# A helical minibinder for a soybean inhibitor I9 domain

Our starting design is a 94-residue minibinder that lays its second and third helices against the strands and loops of its target, the inhibitor I9 domain of the soybean subtilisin-like protease Glyma18g48580.

Target: YIVYMGAHSHGPSPTSADLELATDSHYDLLGSIFGSREKAKEAIIYSYNRHINGFAALLEEEEAADIAKNPNVVSVFLSKEHKLH

Starting binder: SRRLRGLRSYLSSMRSRLKVLEKGDLSAKTKAQIAATIEALTKFIEDVNYQISRVDAAAGNMSEALRAELEADYQDMLIEASVLRIAFEQLMNN

This is the structural model for those sequences.
């Protein structure tokens, strides 16, 4: 699944600290769903942190539905079946 | 900088079309998703403009480190723009 969270919150020339803060926020959000930050780190495939805010993760359908309810999440996309029509 | 200008035009086109769509009779949730995506495109376009200015300022005197940095960031831009394209397509179809 792709979890799209909208605009990034740093400047156009982010520091390593800015990027790490964004990625840590992705771990925290997904960790709240799994009940484990360590499981969140294992599930995240990629963190979109330079020009948007979001991440790609290995999620079950129920987990994706739960994360889609988070107010900081704009949309959740199924990456392997997004071409239905 | 030609690639960056092409990407800027691509992002600007999506943003303009979302601004038109936002005026329609849509649910509050859909309007919020459109607004969030317009903001994301605006911030992304600002990032592209910044990189264009860095390329233009280098004027052919680009260090190996700077060249590698700009190329890596461009690849990240392509990946991250694809996420916005998916969001854009879903909003245009709903």
């Amino acid at each position: 699944y792709i979890v799209y969270m909208g605009a990034h919150s740093h400047g156009p020339s982010p520091t390593s600290a800015d990027l790490e803060l964004a990625t840590d926020s992705h771990y925290d959000l997904l960790g709240s769903i799994f009940g484990s930050r360590e499981k969140a780190k294992e599930a995240i495939i990629y963190s979109y942190n330079r020009h948007i805010n979001g991440f790609a993760a290995l999620l079950e359908e129920e987990e994706a539905a739960d994360i889609a309810k988070n107010p900081n999440v704009v949309s959740v996309f199924l990456s392997k079946e997004h071409k239905l029509h | 900088s030609r690639r960056l200008r092409g990407l800027r035009s691509y992002l600007s086109s999506m943003r303009s079309r979302l601004k038109v769509l936002e005026k329609g009779d849509l649910s509050a949730k859909t309007k919020a998703q459109i607004a969030a995506t317009i903001e994301a495109l605006t911030k992304f376009i600002e990032d592209v403009n910044y990189q264009i200015s860095r390329v233009d300022a280098a004027a052919g005197n680009m260090s190996e480190a700077l060249r590698a940095e700009l190329e890596a960031d461009y690849q990240d831009m392509l990946i991250e723009a694809s996420v916005l394209r998916i969001a854009f397509e879903q909003l245009m179809n709903n």

Binder helix 2 runs from the target's V74, past G6 and A7, to the loop carrying H8 and P12. Helix 3 covers the target's Y4, Y48 and F77, while its E80 hydrogen-bonds to the backbone of target H51 and I52.

Every structure and binding outcome here comes from computation, and none from measurement. We compare each mutant with the reference, the best design so far. Substitutions are always in the binder.

## 1. T37->I and D73->E

This mutant is predicted to weaken binding greatly, and it yields no reliable complex. T37 hydrogen-bonds to target Y4, which isoleucine's side chain cannot do. D73 pairs with target R50 and H51, and glutamate keeps its charge but reaches farther. The lost hydroxyl is a plausible cause, though the substitutions are not separated.

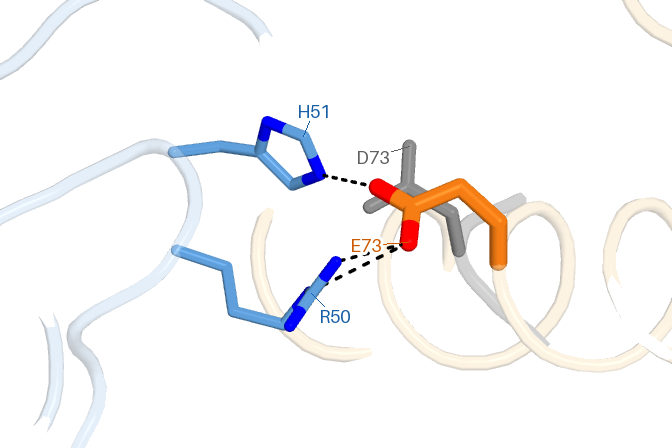
D73->E beside target R50 and H51, with the old side chain gray, the new one orange and target residues blue. These views use one predicted model apiece and draw its polar contacts as dashes; the text goes by what most predictions agree on, which may be fewer bonds.

## 2. D73->L, A87->S and Q90->Y

Here the prediction is weaker binding. Leucine touches target R50 but gives up the salt bridge and the hydrogen bond to H51, and binder D76 also loses its salt bridge to R50. S87 and Y90 keep their predecessors' contacts, so the lost charge pairing is the likelier explanation.

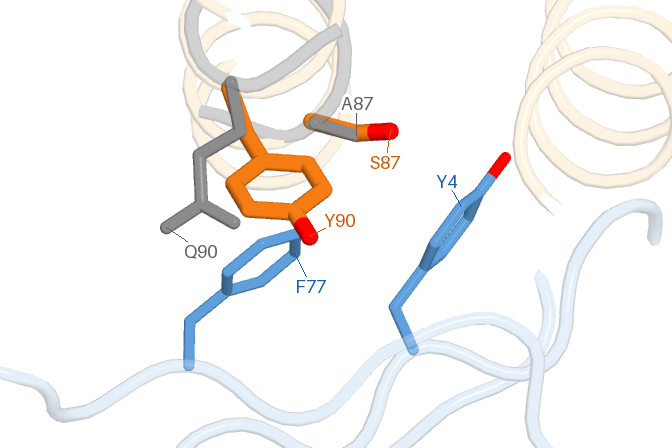
A87->S and Q90->Y near target Y4 and F77.

## 3. D76->T, Q90->R and N94->Q

These substitutions are predicted to strengthen binding, and all are carried into the new reference. R90 still rests on target F77, and its long, hydrogen-donating side chain now reaches the backbone of V76. T76 touches target R50 but surrenders aspartate's salt bridge and its hydrogen bond to Y46. Position 94 stays out of contact. The new backbone bond may help, but we cannot assign the credit.

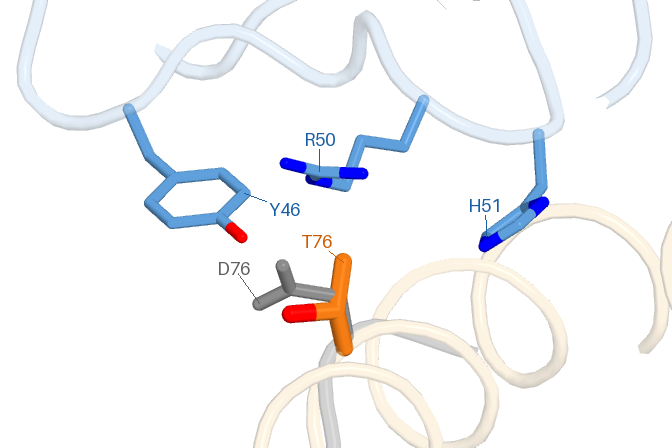
D76->T with target Y46, R50 and H51.

## 4. L4->P, S13->A and D73->E

Predicted binding weakens sharply, leaving no trustworthy pose. Binder L4 and S13 sit in helix 1, away from the target, while D73 faces target R50 and H51. A disturbed helix or a shifted charge is conceivable, but the contacts don't settle it.

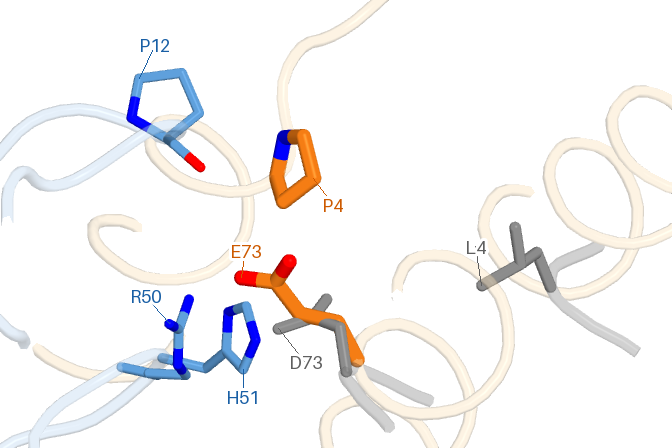
D73->E and L4->P, laid onto the reference pose, with target P12, R50 and H51.

## 5. A40->F, I79->P and I86->M

This combination is expected to weaken binding severely, and its placement is uncertain. A40 lies against target G6 and A7, where a phenyl ring probably lacks room. Proline could also bend helix 3 beside target Y46 and Y48, and methionine alters the surface offered to F77.

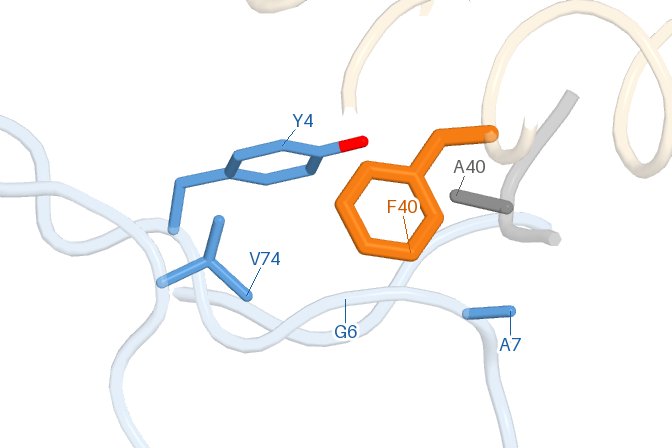
A40->F among target Y4, G6, A7 and V74.

## 6. Q33->F, E39->D and D47->E

Binding is predicted to weaken. F33 spreads over target Y4, V74 and S75 but forfeits glutamine's hydrogen bond to the V74 backbone. The shorter D39 only grazes target A7, while E47 keeps the bonds to H8 and H51. Binder A40 leaves target G6, and binder Y50 leaves P12 and S13, suggesting that helix 2 sits less snugly.

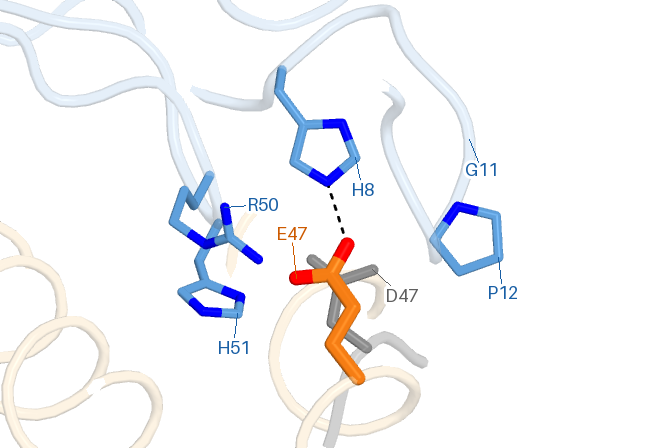
D47->E beside target H8, G11, P12, R50 and H51.

## 7. Q51->E and N61->S

Predicted binding is essentially unchanged. Neither binder position, one in helix 2 and one in a loop, touches the target before or after. R90's bond to the target V76 backbone disappears without evident cost.

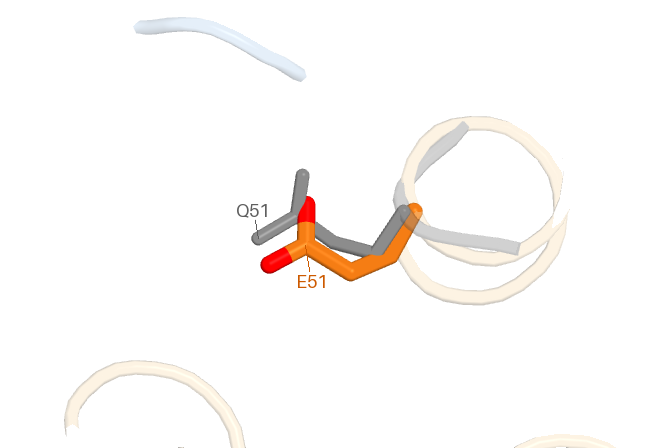
Q51->E, with no target residue close enough to draw.

## 8. K43->D, M77->F and I79->L

The model predicts much weaker binding. F77 in the binder still meets target H51, and L79 still meets Y46 and Y48. However, the short, acidic D43 loses lysine's contact with target H8, binder D47 stops packing there, and D73 lets go of R50 and H51. Charge reversal or added bulk may be unsettling this polar patch.

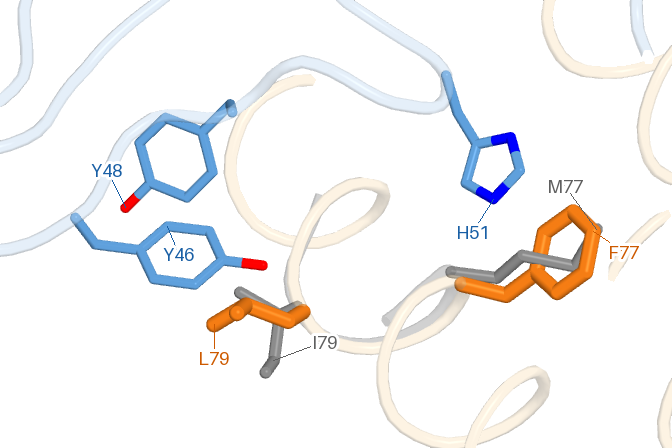
I79->L and M77->F against target Y46, Y48 and H51.

## 9. A59->E and E89->Q

This pair is predicted to leave binding about the same. Position 59 in a loop and position 89 in helix 3 remain clear of the target, which probably explains why their charges matter little.

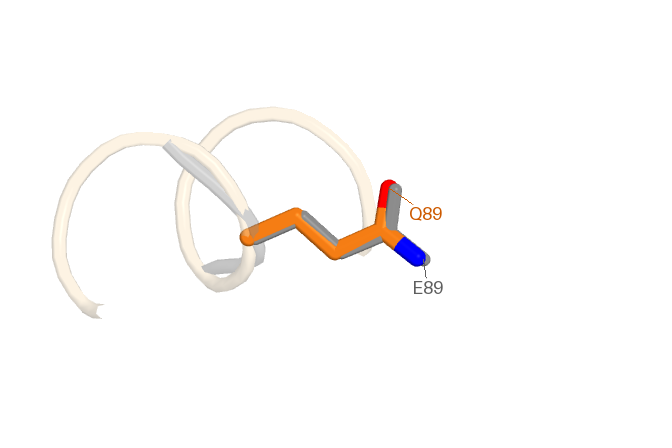
E89->Q, with no target residue nearby.

## 10. A40->Y, K43->Y and R90->M

A large weakening of binding is predicted, with no dependable pose. Tyrosines replace residues that fit against target G6, A7 and H8, and methionine removes the charge beside F77. This is another poor result with a ring at position 40, consistent with crowding there.

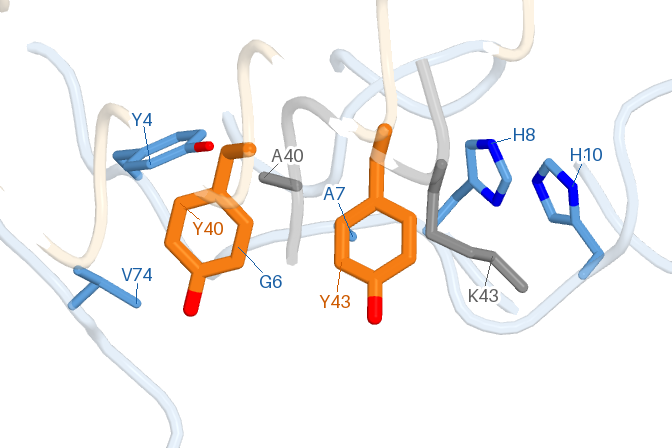
A40->Y and K43->Y with target Y4, G6, A7, H8, H10 and V74.

## 11. R54->E and L70->H

Together these are predicted to strengthen binding, so the mutant becomes our reference. Neither position, in helices 2 and 3 respectively, contacts the target in either design. Overall charge or helix packing might contribute, but the contacts offer no explanation.

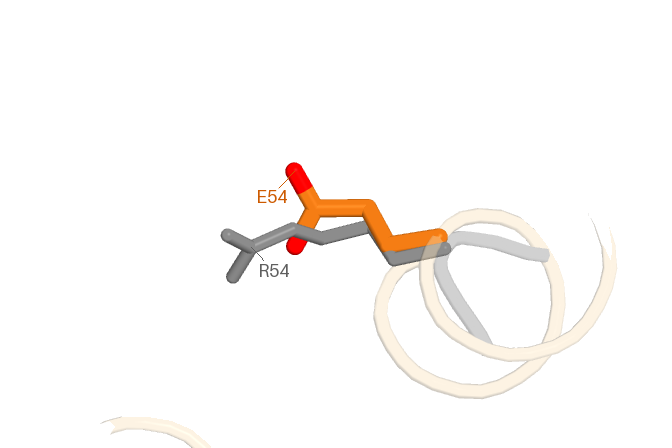
R54->E, with no target residue within drawing distance.

## 12. T76->I and A87->L

We see a steep weakening of predicted binding. I76 still touches target R50, and L87 still touches Y4 and F77. Yet binder T37 loses its hydrogen bond to Y4, A40 leaves G6, and E80 stops packing on R50. Leucine may be too large for alanine's place between the aromatic rings, wedging the partners apart.

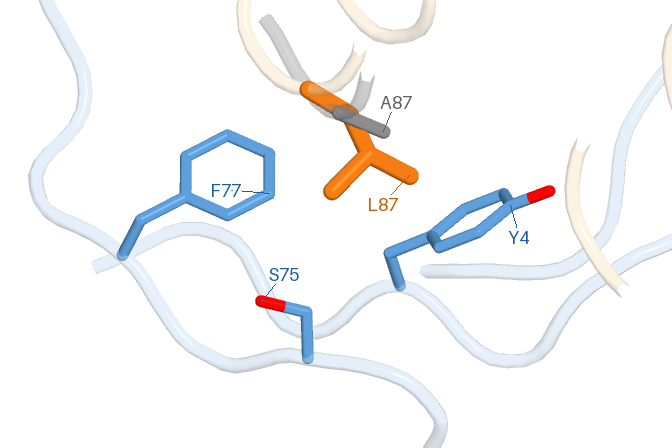
A87->L beside target Y4, S75 and F77.

## 13. T37->I, K43->L and E80->K

These substitutions are predicted to weaken binding drastically, and no credible complex emerges. E80 accepts hydrogen bonds from the backbone of target R50, H51 and I52. Lysine cannot, and it brings positive charge toward R50. That is a strong suspect, although the hydroxyl facing target Y4 and the lysine beside H8 are also gone.

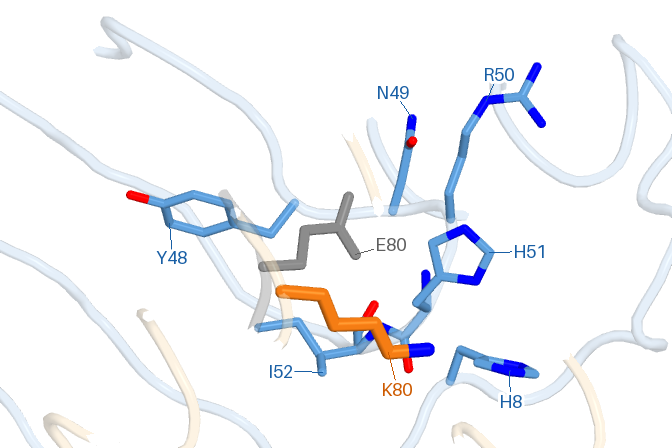
E80->K, laid onto the reference pose, with target H8, Y48, N49, R50, H51 and I52.

## 14. Q51->E, S53->D and D73->E

The predicted effect on binding is negligible. Binder positions 51 and 53 stay off the interface. D73 only brushes target R50 and H51 in this reference, and the longer glutamate restores the salt bridge and hydrogen bond without a net gain. Glutamate can therefore fit here, which shifts suspicion in mutants 1 and 4 toward its companions or their combination.

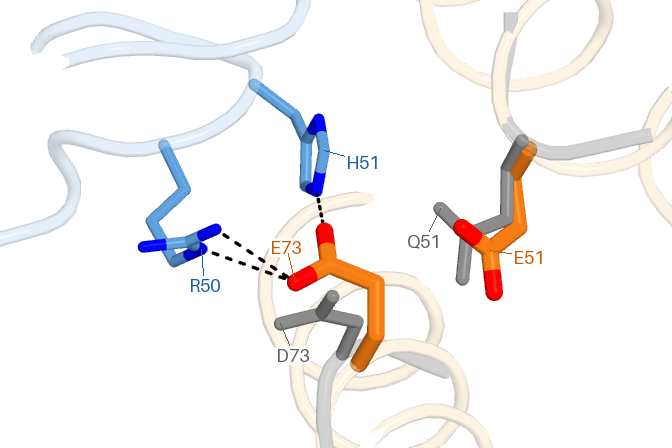
D73->E and Q51->E, shown with target R50 and H51.

## 15. L4->P, G24->S and S53->D

Binding is predicted to strengthen, and we carry all three substitutions forward. None of these positions touches the target before or after, so any benefit is presumably indirect. Proline near the start of helix 1 is evidently tolerated, making it an unlikely sole cause for mutant 4.

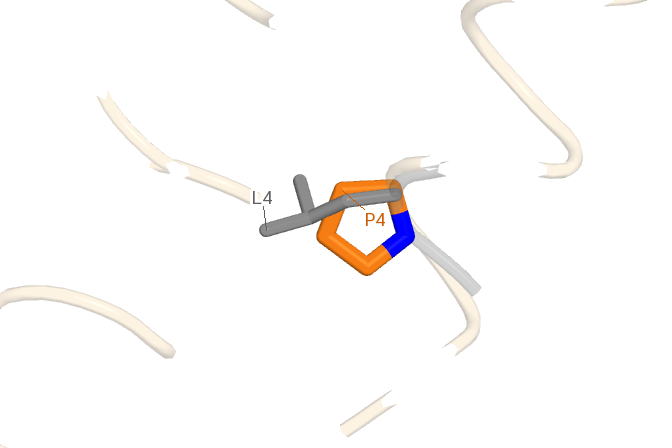
L4->P, with no target residue in range.

## 16. A36->G and L84->Q

Modelled binding holds about steady. Glycine loosens alanine's contact with target V74. Q84 gives up leucine's contact with target I52 but hydrogen-bonds to Y4, while binder T37 loses its own bond to that tyrosine. One polar partner may be standing in for another.

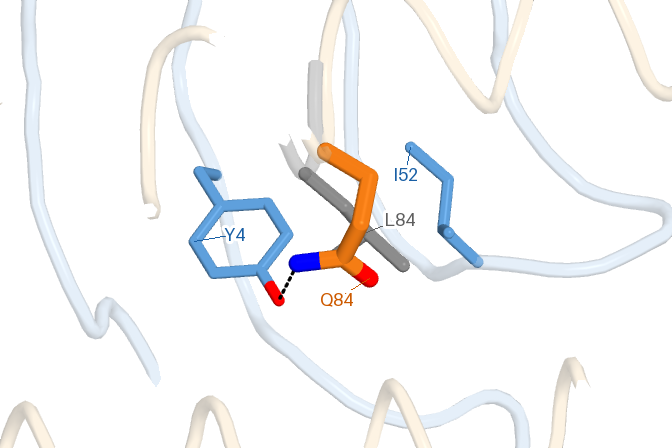
L84->Q next to target Y4 and I52.

## 17. Q51->S and I79->P

Little change in binding is predicted. Binder position 51 remains out of contact. I79 lies against target Y46, Y48 and H85, whereas proline only skims the tyrosines. This packing appears dispensable, which points further toward A40->F in mutant 5.

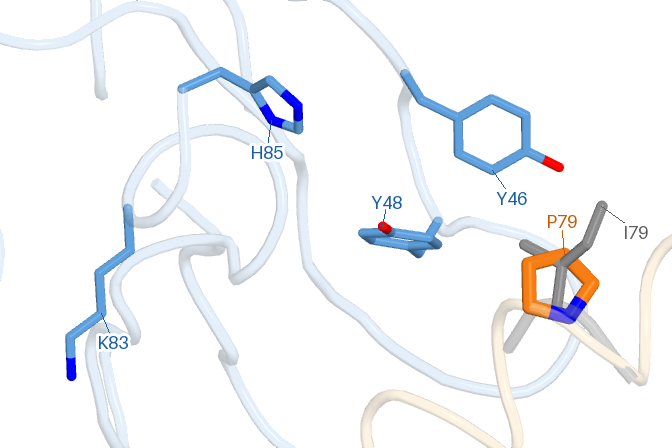
I79->P near target Y46, Y48, K83 and H85.

## 18. T76->Q, V83->I and R90->V

This mutant is expected to bind about as well as the reference. Q76 adds a hydrogen bond to target Y46, while I83 keeps Y48 and I52 but loses I2 and Y4. V90 still covers target F77. Gains and losses may simply cancel.

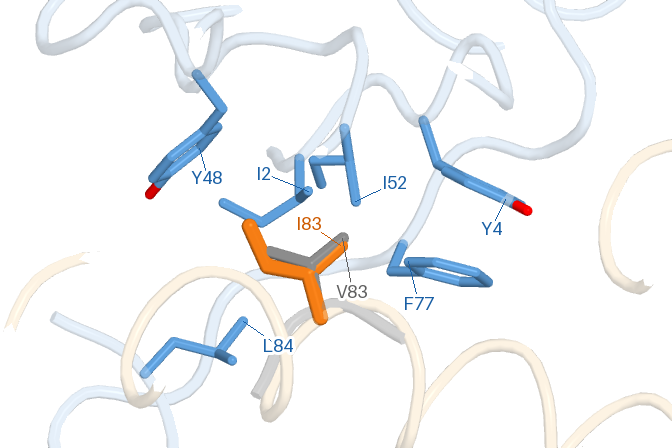
V83->I among target I2, Y4, Y48, I52, F77 and L84.

## 19. D47->N and R90->M

Predicted binding neither strengthens nor weakens appreciably. N47 preserves the hydrogen bonds to target H8 and H51 and adds one to the R50 backbone, suggesting that hydrogen bonding matters more here than charge. M90 retains the contact with target F77, so methionine alone is unlikely to explain mutant 10.

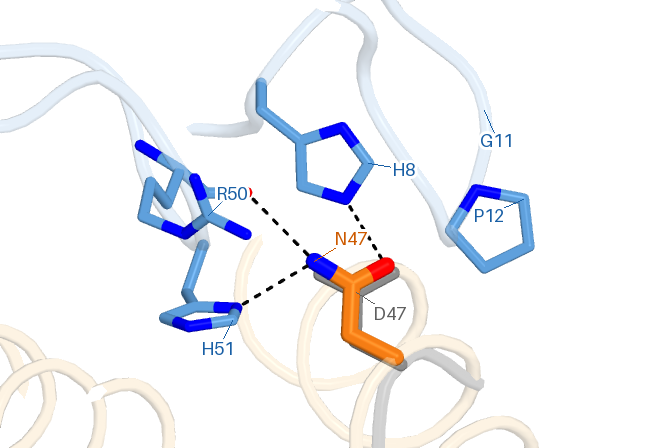
D47->N with target H8, G11, P12, R50 and H51.

## What this target wants from a binder

The best design is mutant 15, predicted to bind far more strongly than the start, with a confidently modelled interface.

Final binder: SRRPRGLRSYLSSMRSRLKVLEKSDLSAKTKAQIAATIEALTKFIEDVNYQIDEVDAAAGNMSEALRAEHEADYQTMLIEASVLRIAFERLMNQ

It carries L4->P, G24->S, S53->D, R54->E, L70->H, D76->T, Q90->R and N94->Q. Of these, only positions 76 and 90 touch the target.

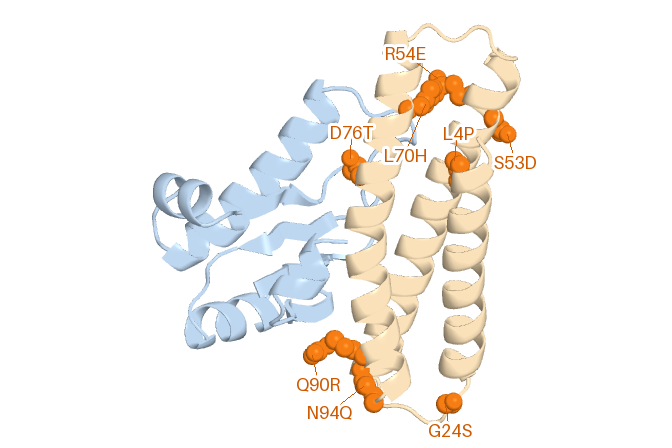
The final complex, with the target pale blue, the binder pale orange and side chains that differ from the start as orange spheres.

The predictions favor polar anchors, although grouped substitutions make each assignment an inference. Keep binder E80 against the backbone of target R50 to I52, a hydrogen-bonding residue at 47 for H8 and H51, and an acid at 73 near R50 and H51. Q33 suits the target's V74 backbone, K43 suits H8, and Y4 seems to want a polar partner such as T37.

Between those anchors, the models favor close packing. Binder F44 and M77 meet target H51, V83 and L84 cover Y4 and I52, and I86 meets F77. Small side chains appear best at 40, over target G6 and A7, and at 87, against Y4 and F77. Positions 76, 79 and 90 allow more variety.

The substitutions to avoid are those that recur with, or best explain, weaker predicted binding: rings at 40, leucine at 87, isoleucine at 37, loss of the acid at 73, and charge reversal at 43 or 80.